# Editing a nanobody against small ubiquitin-related modifier

The target is small ubiquitin-related modifier (SUMO): MGDEKKSNETEHINLKVLGQDNAVVQFKIKKHTPLRKLMGAYCERAGLSMQVVRFRFDGTPINETDTPTSLGMEEGDTIEVYQQQTGGYC

The starting nanobody, numbered sequentially along its chain: QVQLVESGGGVVQPGRSLRLSCAASGSSLSLYNIGWYRQAPGKQRELVASISSRDGRTNYADSVKGRFTISRDNSKNTMYLQMNSLKPEDTAVYYCYAEKPVYGDGDGSVSIIYWGQGTQVTVSS

Structure prediction before any mutation:
Amino acid sequence: MGDEKKSNETEHINLKVLGQDNAVVQFKIKKHTPLRKLMGAYCERAGLSMQVVRFRFDGTPINETDTPTSLGMEEGDTIEVYQQQTGGYC
Amino acid sequence: QVQLVESGGGVVQPGRSLRLSCAASGSSLSLYNIGWYRQAPGKQRELVASISSRDGRTNYADSVKGRFTISRDNSKNTMYLQMNSLKPEDTAVYYCYAEKPVYGDGDGSVSIIYWGQGTQVTVSS
């Protein structure tokens, strides 16, 4: 049960990002950091454009200004990535 | 990208020692914050030991201080966890990890973390 926040420890949680190829990239992120930073880092590593992918948590699209806290994410939660085909670009 | 492979796990009696190894390929461990986590069945992963890439400082969980020693050999691109005086509560899957901050953020708010496959350590009495 110890669900009291341990403020000042690190403010980080570990999140998984699951791609359509079932590959998982894991991130450590501060709870109040905009998720666009995580999404951008994922795309850079995967060689994808932010314009051709979508990120979802619990089936809900993630907006660039959302944070782990604003979406109620917890340790070990998974973000899902889907490619949105836009013609001729990979 | 860095790939990590653990070895050295096994079954031992309480009070004995094991040395875990984590060999890295694809990139130098010196570029990463590195260390070991462990996860017992039904529990969250917990940090065991770490080495900072910036200054080489080590950090240990209270439950292992004085018994475990983390080290690295940059010439072999390998890190180690020497585990002495093992106790049944040390039983867990041990994972090595490497963590790199995302560029352009500036304050370490996002990092990519890479994990090894895990190696089982069982301390049975």

All structures and binding effects described here are computed, not measured.

## CDR3 along the target's strand and helix

The first mutant carries G108D, in the binder's CDR3 loop, where glycine only grazes target H12 and K30. In the prediction, G108D seems to enhance affinity. The aspartate forms a salt bridge with K30 and a backbone hydrogen bond to H12. Elsewhere, binder Y103 settles against target K37, while binder D105 loses its salt bridge to that lysine. Placing a negative charge beside K30 plausibly outweighs the loss, and G108D joins the parent sequence, the best design so far.

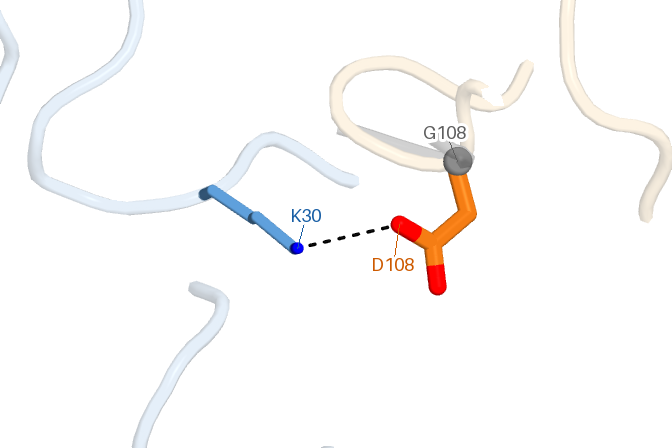
G108D beside target K30, with the old residue in gray, the new one in orange and the target in blue. These views use one predicted model apiece and draw its polar contacts as dashes; some don't hold up in repeat predictions, and the text doesn't count them.

Consider V110R, which replaces a valine nestled against target F27, I29, K37 and L38. Relative to the parent sequence, predicted affinity is sharply lowered. No reliable bound arrangement emerges. A long, charged arginine probably fits poorly in this largely hydrophobic patch between strand and helix, so valine stays.

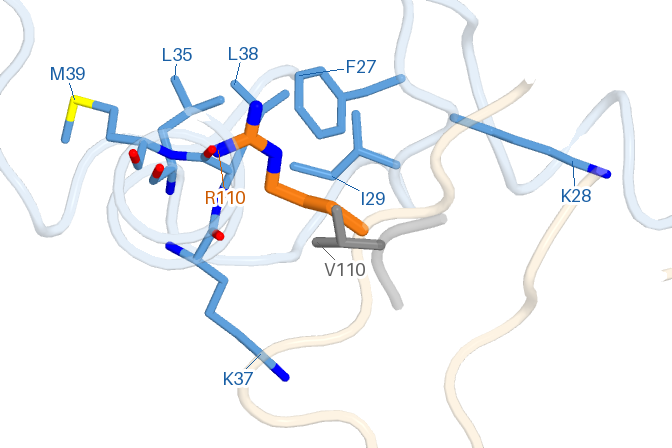
V110R laid onto the parent's pose, with target F27, K28, I29, L35, K37, L38 and M39.

Binder I113 shares a backbone hydrogen bond with target Q26 and rests against Q26, F27 and K28. The I113N mutant gives a large predicted affinity loss. Its placement on the target is uncertain, but a polar amide may be a poor substitute for isoleucine's hydrocarbon surface along this strand.

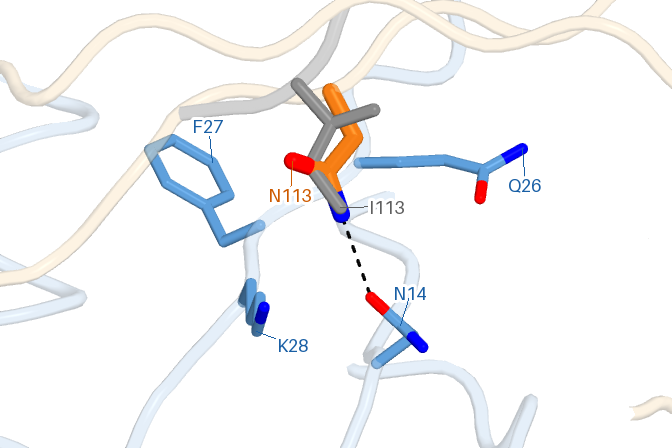
I113N with target N14, Q26, F27 and K28.

V110Y puts an aromatic ring in place of the valine that touches target F27, I29, K37 and L38. The edit seems to diminish modelled affinity greatly. Tyrosine contacts target F27, I29 and A41, but the binder shifts. Its D108 now meets target K37, while V102 and Y103 lose their helix contacts and S109 loses its backbone bond to target K30. The ring is probably too bulky to fit without displacing the loop.

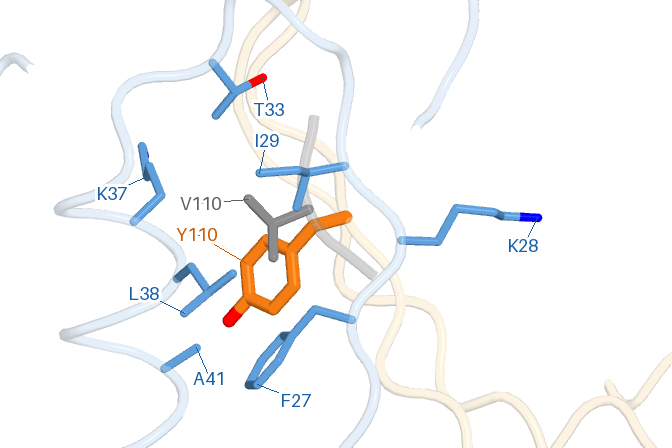
V110Y among target F27, K28, I29, T33, K37, L38 and A41.

Consider I113S, which shrinks the side chain lying across target Q26, F27 and K28. Computed affinity is lowered relative to the parent sequence. Serine keeps the backbone pairing and adds a hydrogen bond to the backbone of Q26, but the packing disappears. New contacts elsewhere, including binder Y37 with target N14, come alongside losses at binder V102, S109 and I112. Added hydrogen bonds apparently do not repay the lost nonpolar contact.

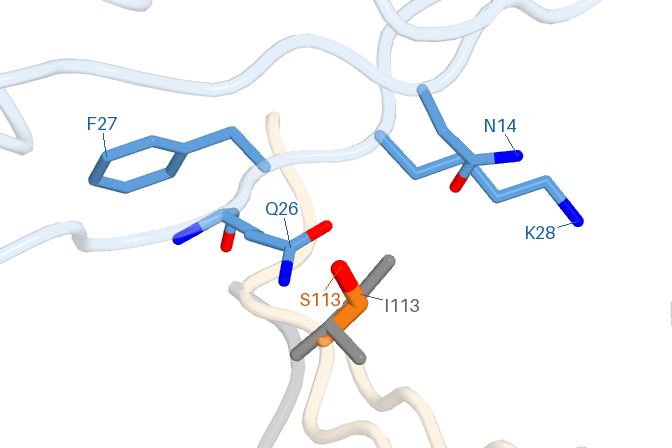
I113S with target N14, Q26, F27 and K28.

I113Y offers a larger side chain to the same stretch, target Q26 to K28. This mutant gives a large predicted affinity loss and has no dependable docked structure. Taken with asparagine and serine, the result suggests that the site prefers isoleucine's aliphatic shape to either a small polar group or a broad ring. The parent sequence keeps I113.

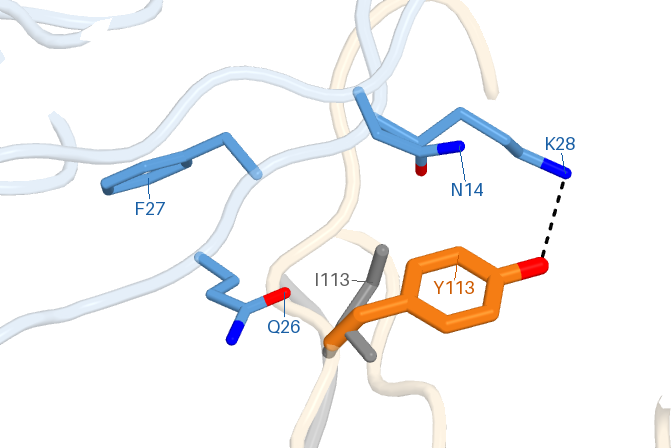
I113Y with target N14, Q26, F27 and K28.

Y114F removes the hydroxyl from a binder tyrosine that hydrogen bonds to R45 on the target's helix. The edit seems to leave predicted affinity about intact. Phenylalanine leans against R45 instead, and binder I113 picks up contact with target N14. Packing may compensate for the missing hydrogen bond, but with no clear advantage the edit is not carried forward.

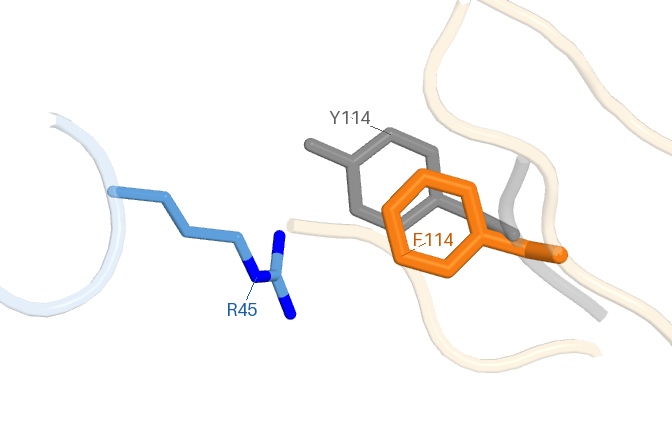
Y114F beside target R45.

## CDR3 positions 108 to 112

Consider S111V, at a serine whose backbone hydrogen bonds to that of target K28. Relative to the parent sequence, expected affinity is lowered. Valine preserves the bond and adds packing against K28, and binder D107 gains a salt bridge to target K30. However, binder S109 loses its backbone bond to K30, and binder Y103 replaces V102 against target A41. Branching close to the backbone may unsettle the neighbouring strand pairing, so a local gain can carry a cost elsewhere.

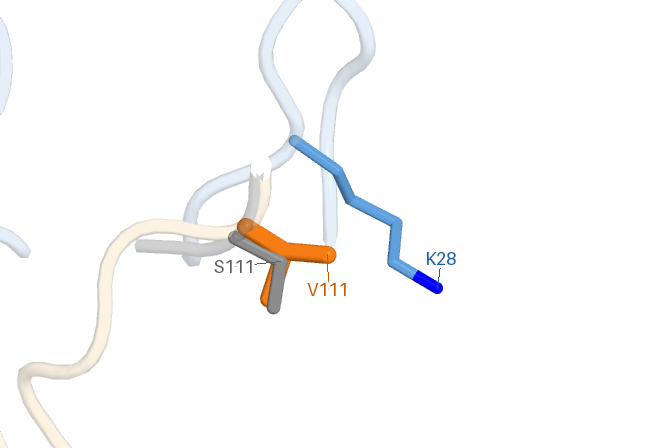
S111V beside target K28.

V110Q brings a neutral amide to the valine's place among target F27, I29, K37 and L38. The mutant shows a steep predicted affinity loss and cannot be placed on the target with confidence. Since glutamine is uncharged, charge alone is unlikely to explain this position's sensitivity. Extra length and the cost of burying a polar group are likelier causes here.

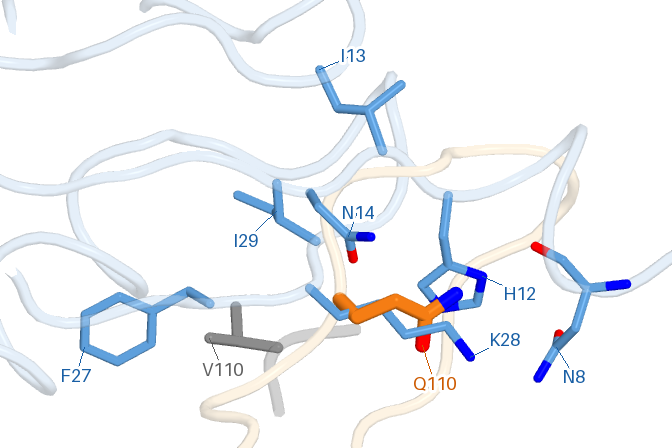
V110Q laid onto the parent's pose, with target N8, H12, I13, N14, F27, K28 and I29.

D108Y replaces the aspartate that holds a salt bridge to target K30 and a backbone hydrogen bond to H12. The edit seems to diminish computed affinity. Tyrosine gives up those interactions and lies against target H32, T33 and P34. This new packing appears to be worth less than the polar contacts, and D108 remains.

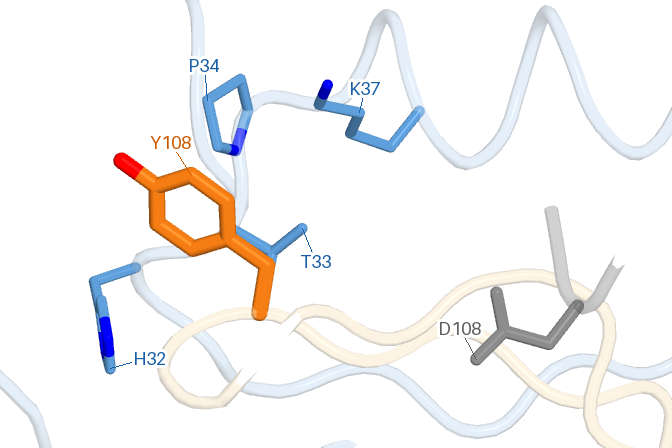
D108Y with the parent laid onto the new pose, showing target H32, T33, P34 and K37.

Consider I112P, at an isoleucine that sits against target F27. Predicted affinity falls far below that of the parent sequence, and the bound geometry is unresolved. Proline lacks a backbone NH and restricts the chain's angles, so it could distort this extended segment while also sacrificing contact with the aromatic ring.

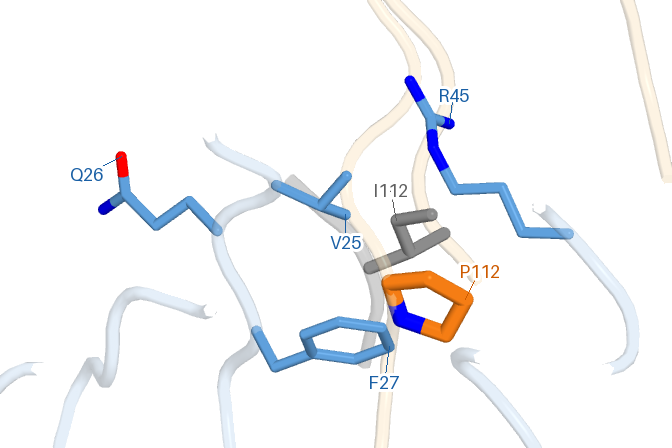
I112P with target V25, Q26, F27 and R45.

I112R exchanges the same neighbour of target F27 for a flexible, positively charged residue. The result is a large predicted affinity loss, with no trustworthy structure from which to read contacts. Repulsion from nearby target R45 may contribute. The simplest inference covering both proline and arginine is that F27 needs a well-fitted hydrophobic partner, and I112 is retained.

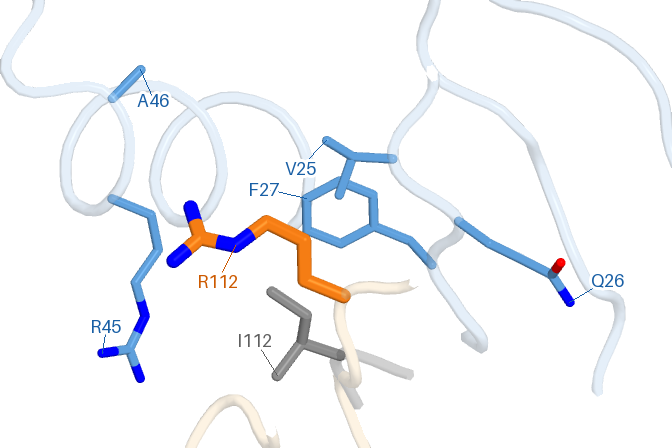
I112R with target V25, Q26, F27, R45 and A46.

V110P keeps a small, nonpolar residue where valine meets target F27, I29, K37 and L38. The edit seems to diminish predicted affinity severely. Proline still touches I29 and K37, but not F27 or L38. Binder Y103 also leaves K37, and binder S109 loses its backbone bond to target K30. Modest size and hydrophobicity appear insufficient: the position probably needs a strand-compatible backbone too, and valine stays.

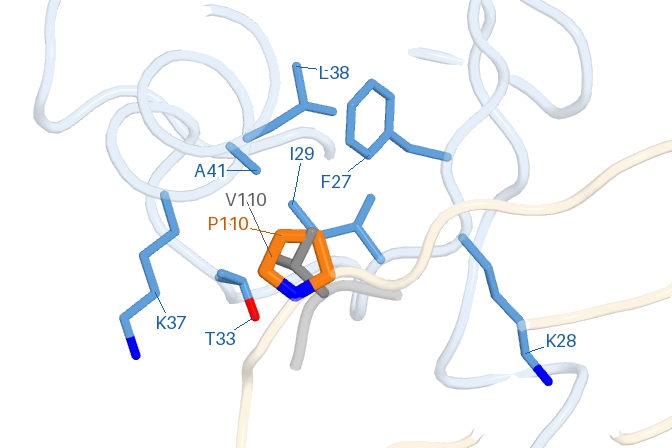
V110P among target F27, K28, I29, T33, K37, L38 and A41.

## CDR1 and the CDR3 contact with target K28

Consider S28A, in the binder's CDR1, where serine makes no persistent contact with the target. Relative to the parent sequence, modelled affinity is raised. Alanine makes no lasting contact either, so the interface contacts do not explain the gain. S28A enters the parent sequence alongside G108D.

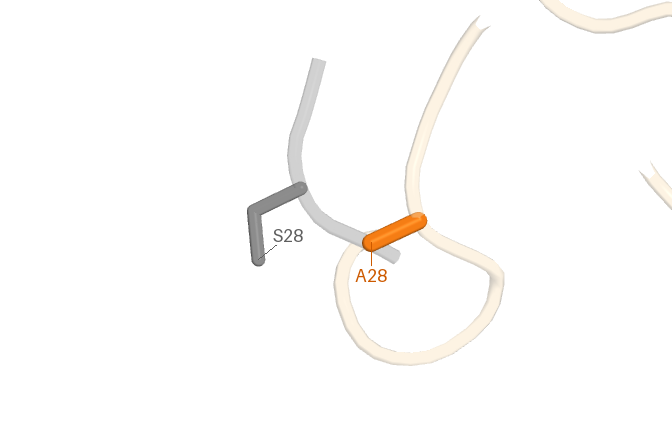
S28A in the binder, with no target residue close enough to draw.

S111A removes the hydroxyl from the serine that pairs, backbone to backbone, with target K28. This mutant gives a predicted affinity loss. The pairing survives, but binder Q1 loses its hydrogen bond to target R45, and binder I112 comes away from target V25. As with valine at this position, the cost seems indirect, perhaps reflecting a change in how the loop sits.

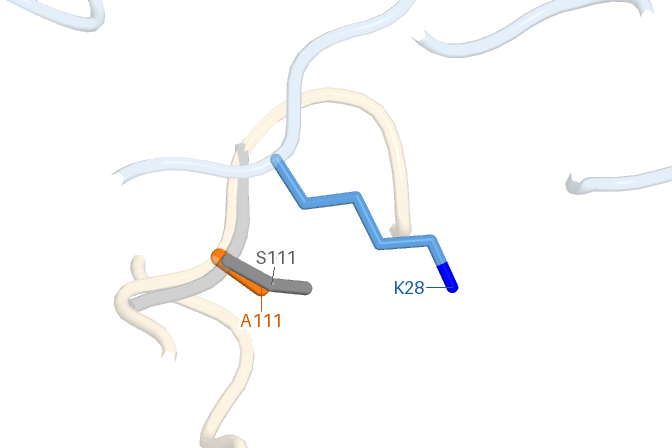
S111A beside target K28.

S111Y places an aromatic side chain on that same backbone partner of target K28. The edit seems to enhance computed affinity. Tyrosine retains the backbone bond and lies against both K28 and H12 of the target, while binder V102 gains contact with target F27. Valine also touches K28, so the likely advantage is the ring's reach to H12 with the neighbouring pairing undisturbed. S111Y joins the parent sequence.

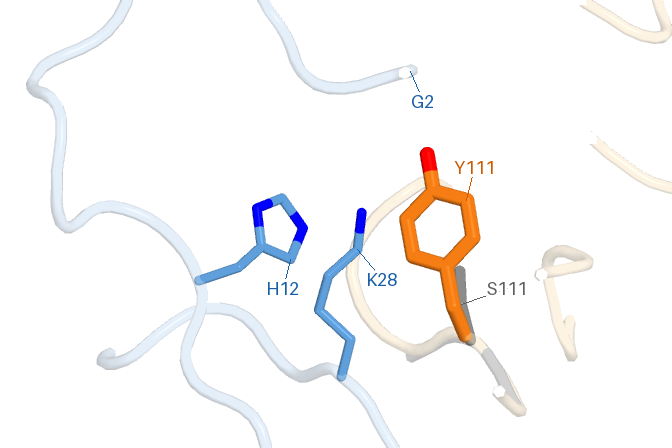
S111Y with target G2, H12 and K28.

Consider G35L, at a CDR1 glycine with no stable target contact. Relative to the parent sequence, predicted affinity is lowered. Leucine establishes no consistent contact of its own, and binder V102 loses touch with target F27. The added bulk might nudge CDR3 from within the nanobody, although the contacts do not establish this. Glycine stays.

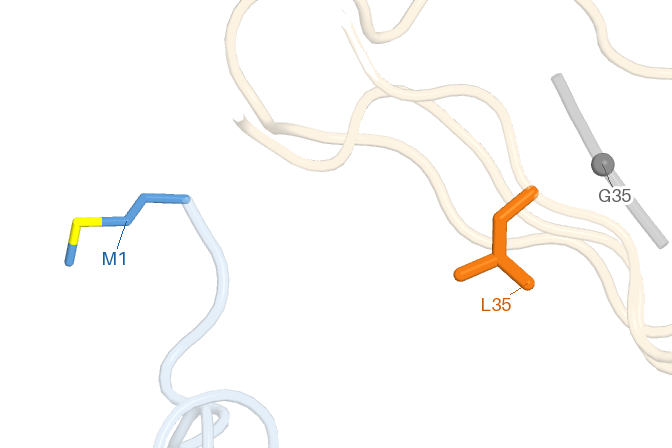
G35L with target M1.

## The interface as a whole

The best design combines S28A, G108D and S111Y. Its predicted binding is far better than that of the starting nanobody, and its interface is modelled with confidence.

Its sequence is: QVQLVESGGGVVQPGRSLRLSCAASGSALSLYNIGWYRQAPGKQRELVASISSRDGRTNYADSVKGRFTISRDNSKNTMYLQMNSLKPEDTAVYYCYAEKPVYGDGDDSVYIIYWGQGTQVTVSS

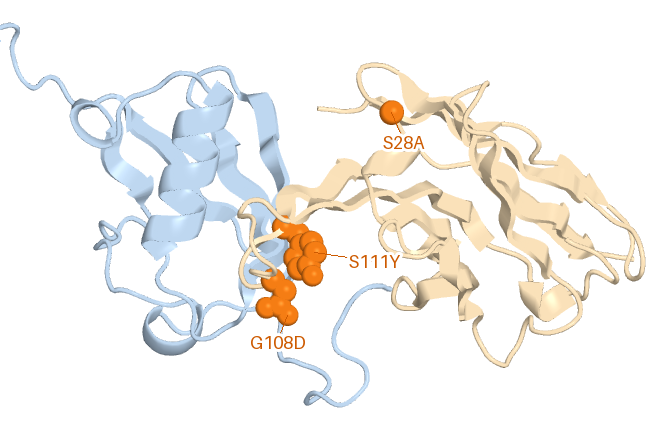
The final complex, with the target in pale blue, the binder in pale orange and the side chains from S28A, G108D and S111Y as orange spheres.

The predictions favor a CDR3 that runs alongside the target's strand, with the backbones of binder positions 109, 111 and 113 bonded to target K30, K28 and Q26, respectively. Branched aliphatic side chains support this pairing. Binder V110 fits between target I29 and K37, binder I112 covers target V25, F27 and R45, and binder I113 lies against target N14, Q26 and F27.

Around that core, the predictions favor an acidic residue at binder position 108 to meet target K30, and a tyrosine at 111 to span target H12 and K28. Binder E99 and D107 add salt bridges to target K28 and K37, while binder V102 and Y103 rest on the helix, although no mutant tests these residues directly. Binder position 114 accepts either tyrosine or phenylalanine, and alanine is preferred to serine at 28 for reasons that remain unclear.

The edits to avoid, by these predictions, are polar, charged or bulky residues at binder position 110, arginine at 112, proline at either site, and small polar residues or tyrosine at 113. Tyrosine at 108, valine or alanine at 111 and leucine at 35 are also disfavored. New contacts tend to pay off when they leave the backbone pairing and its hydrophobic support in place.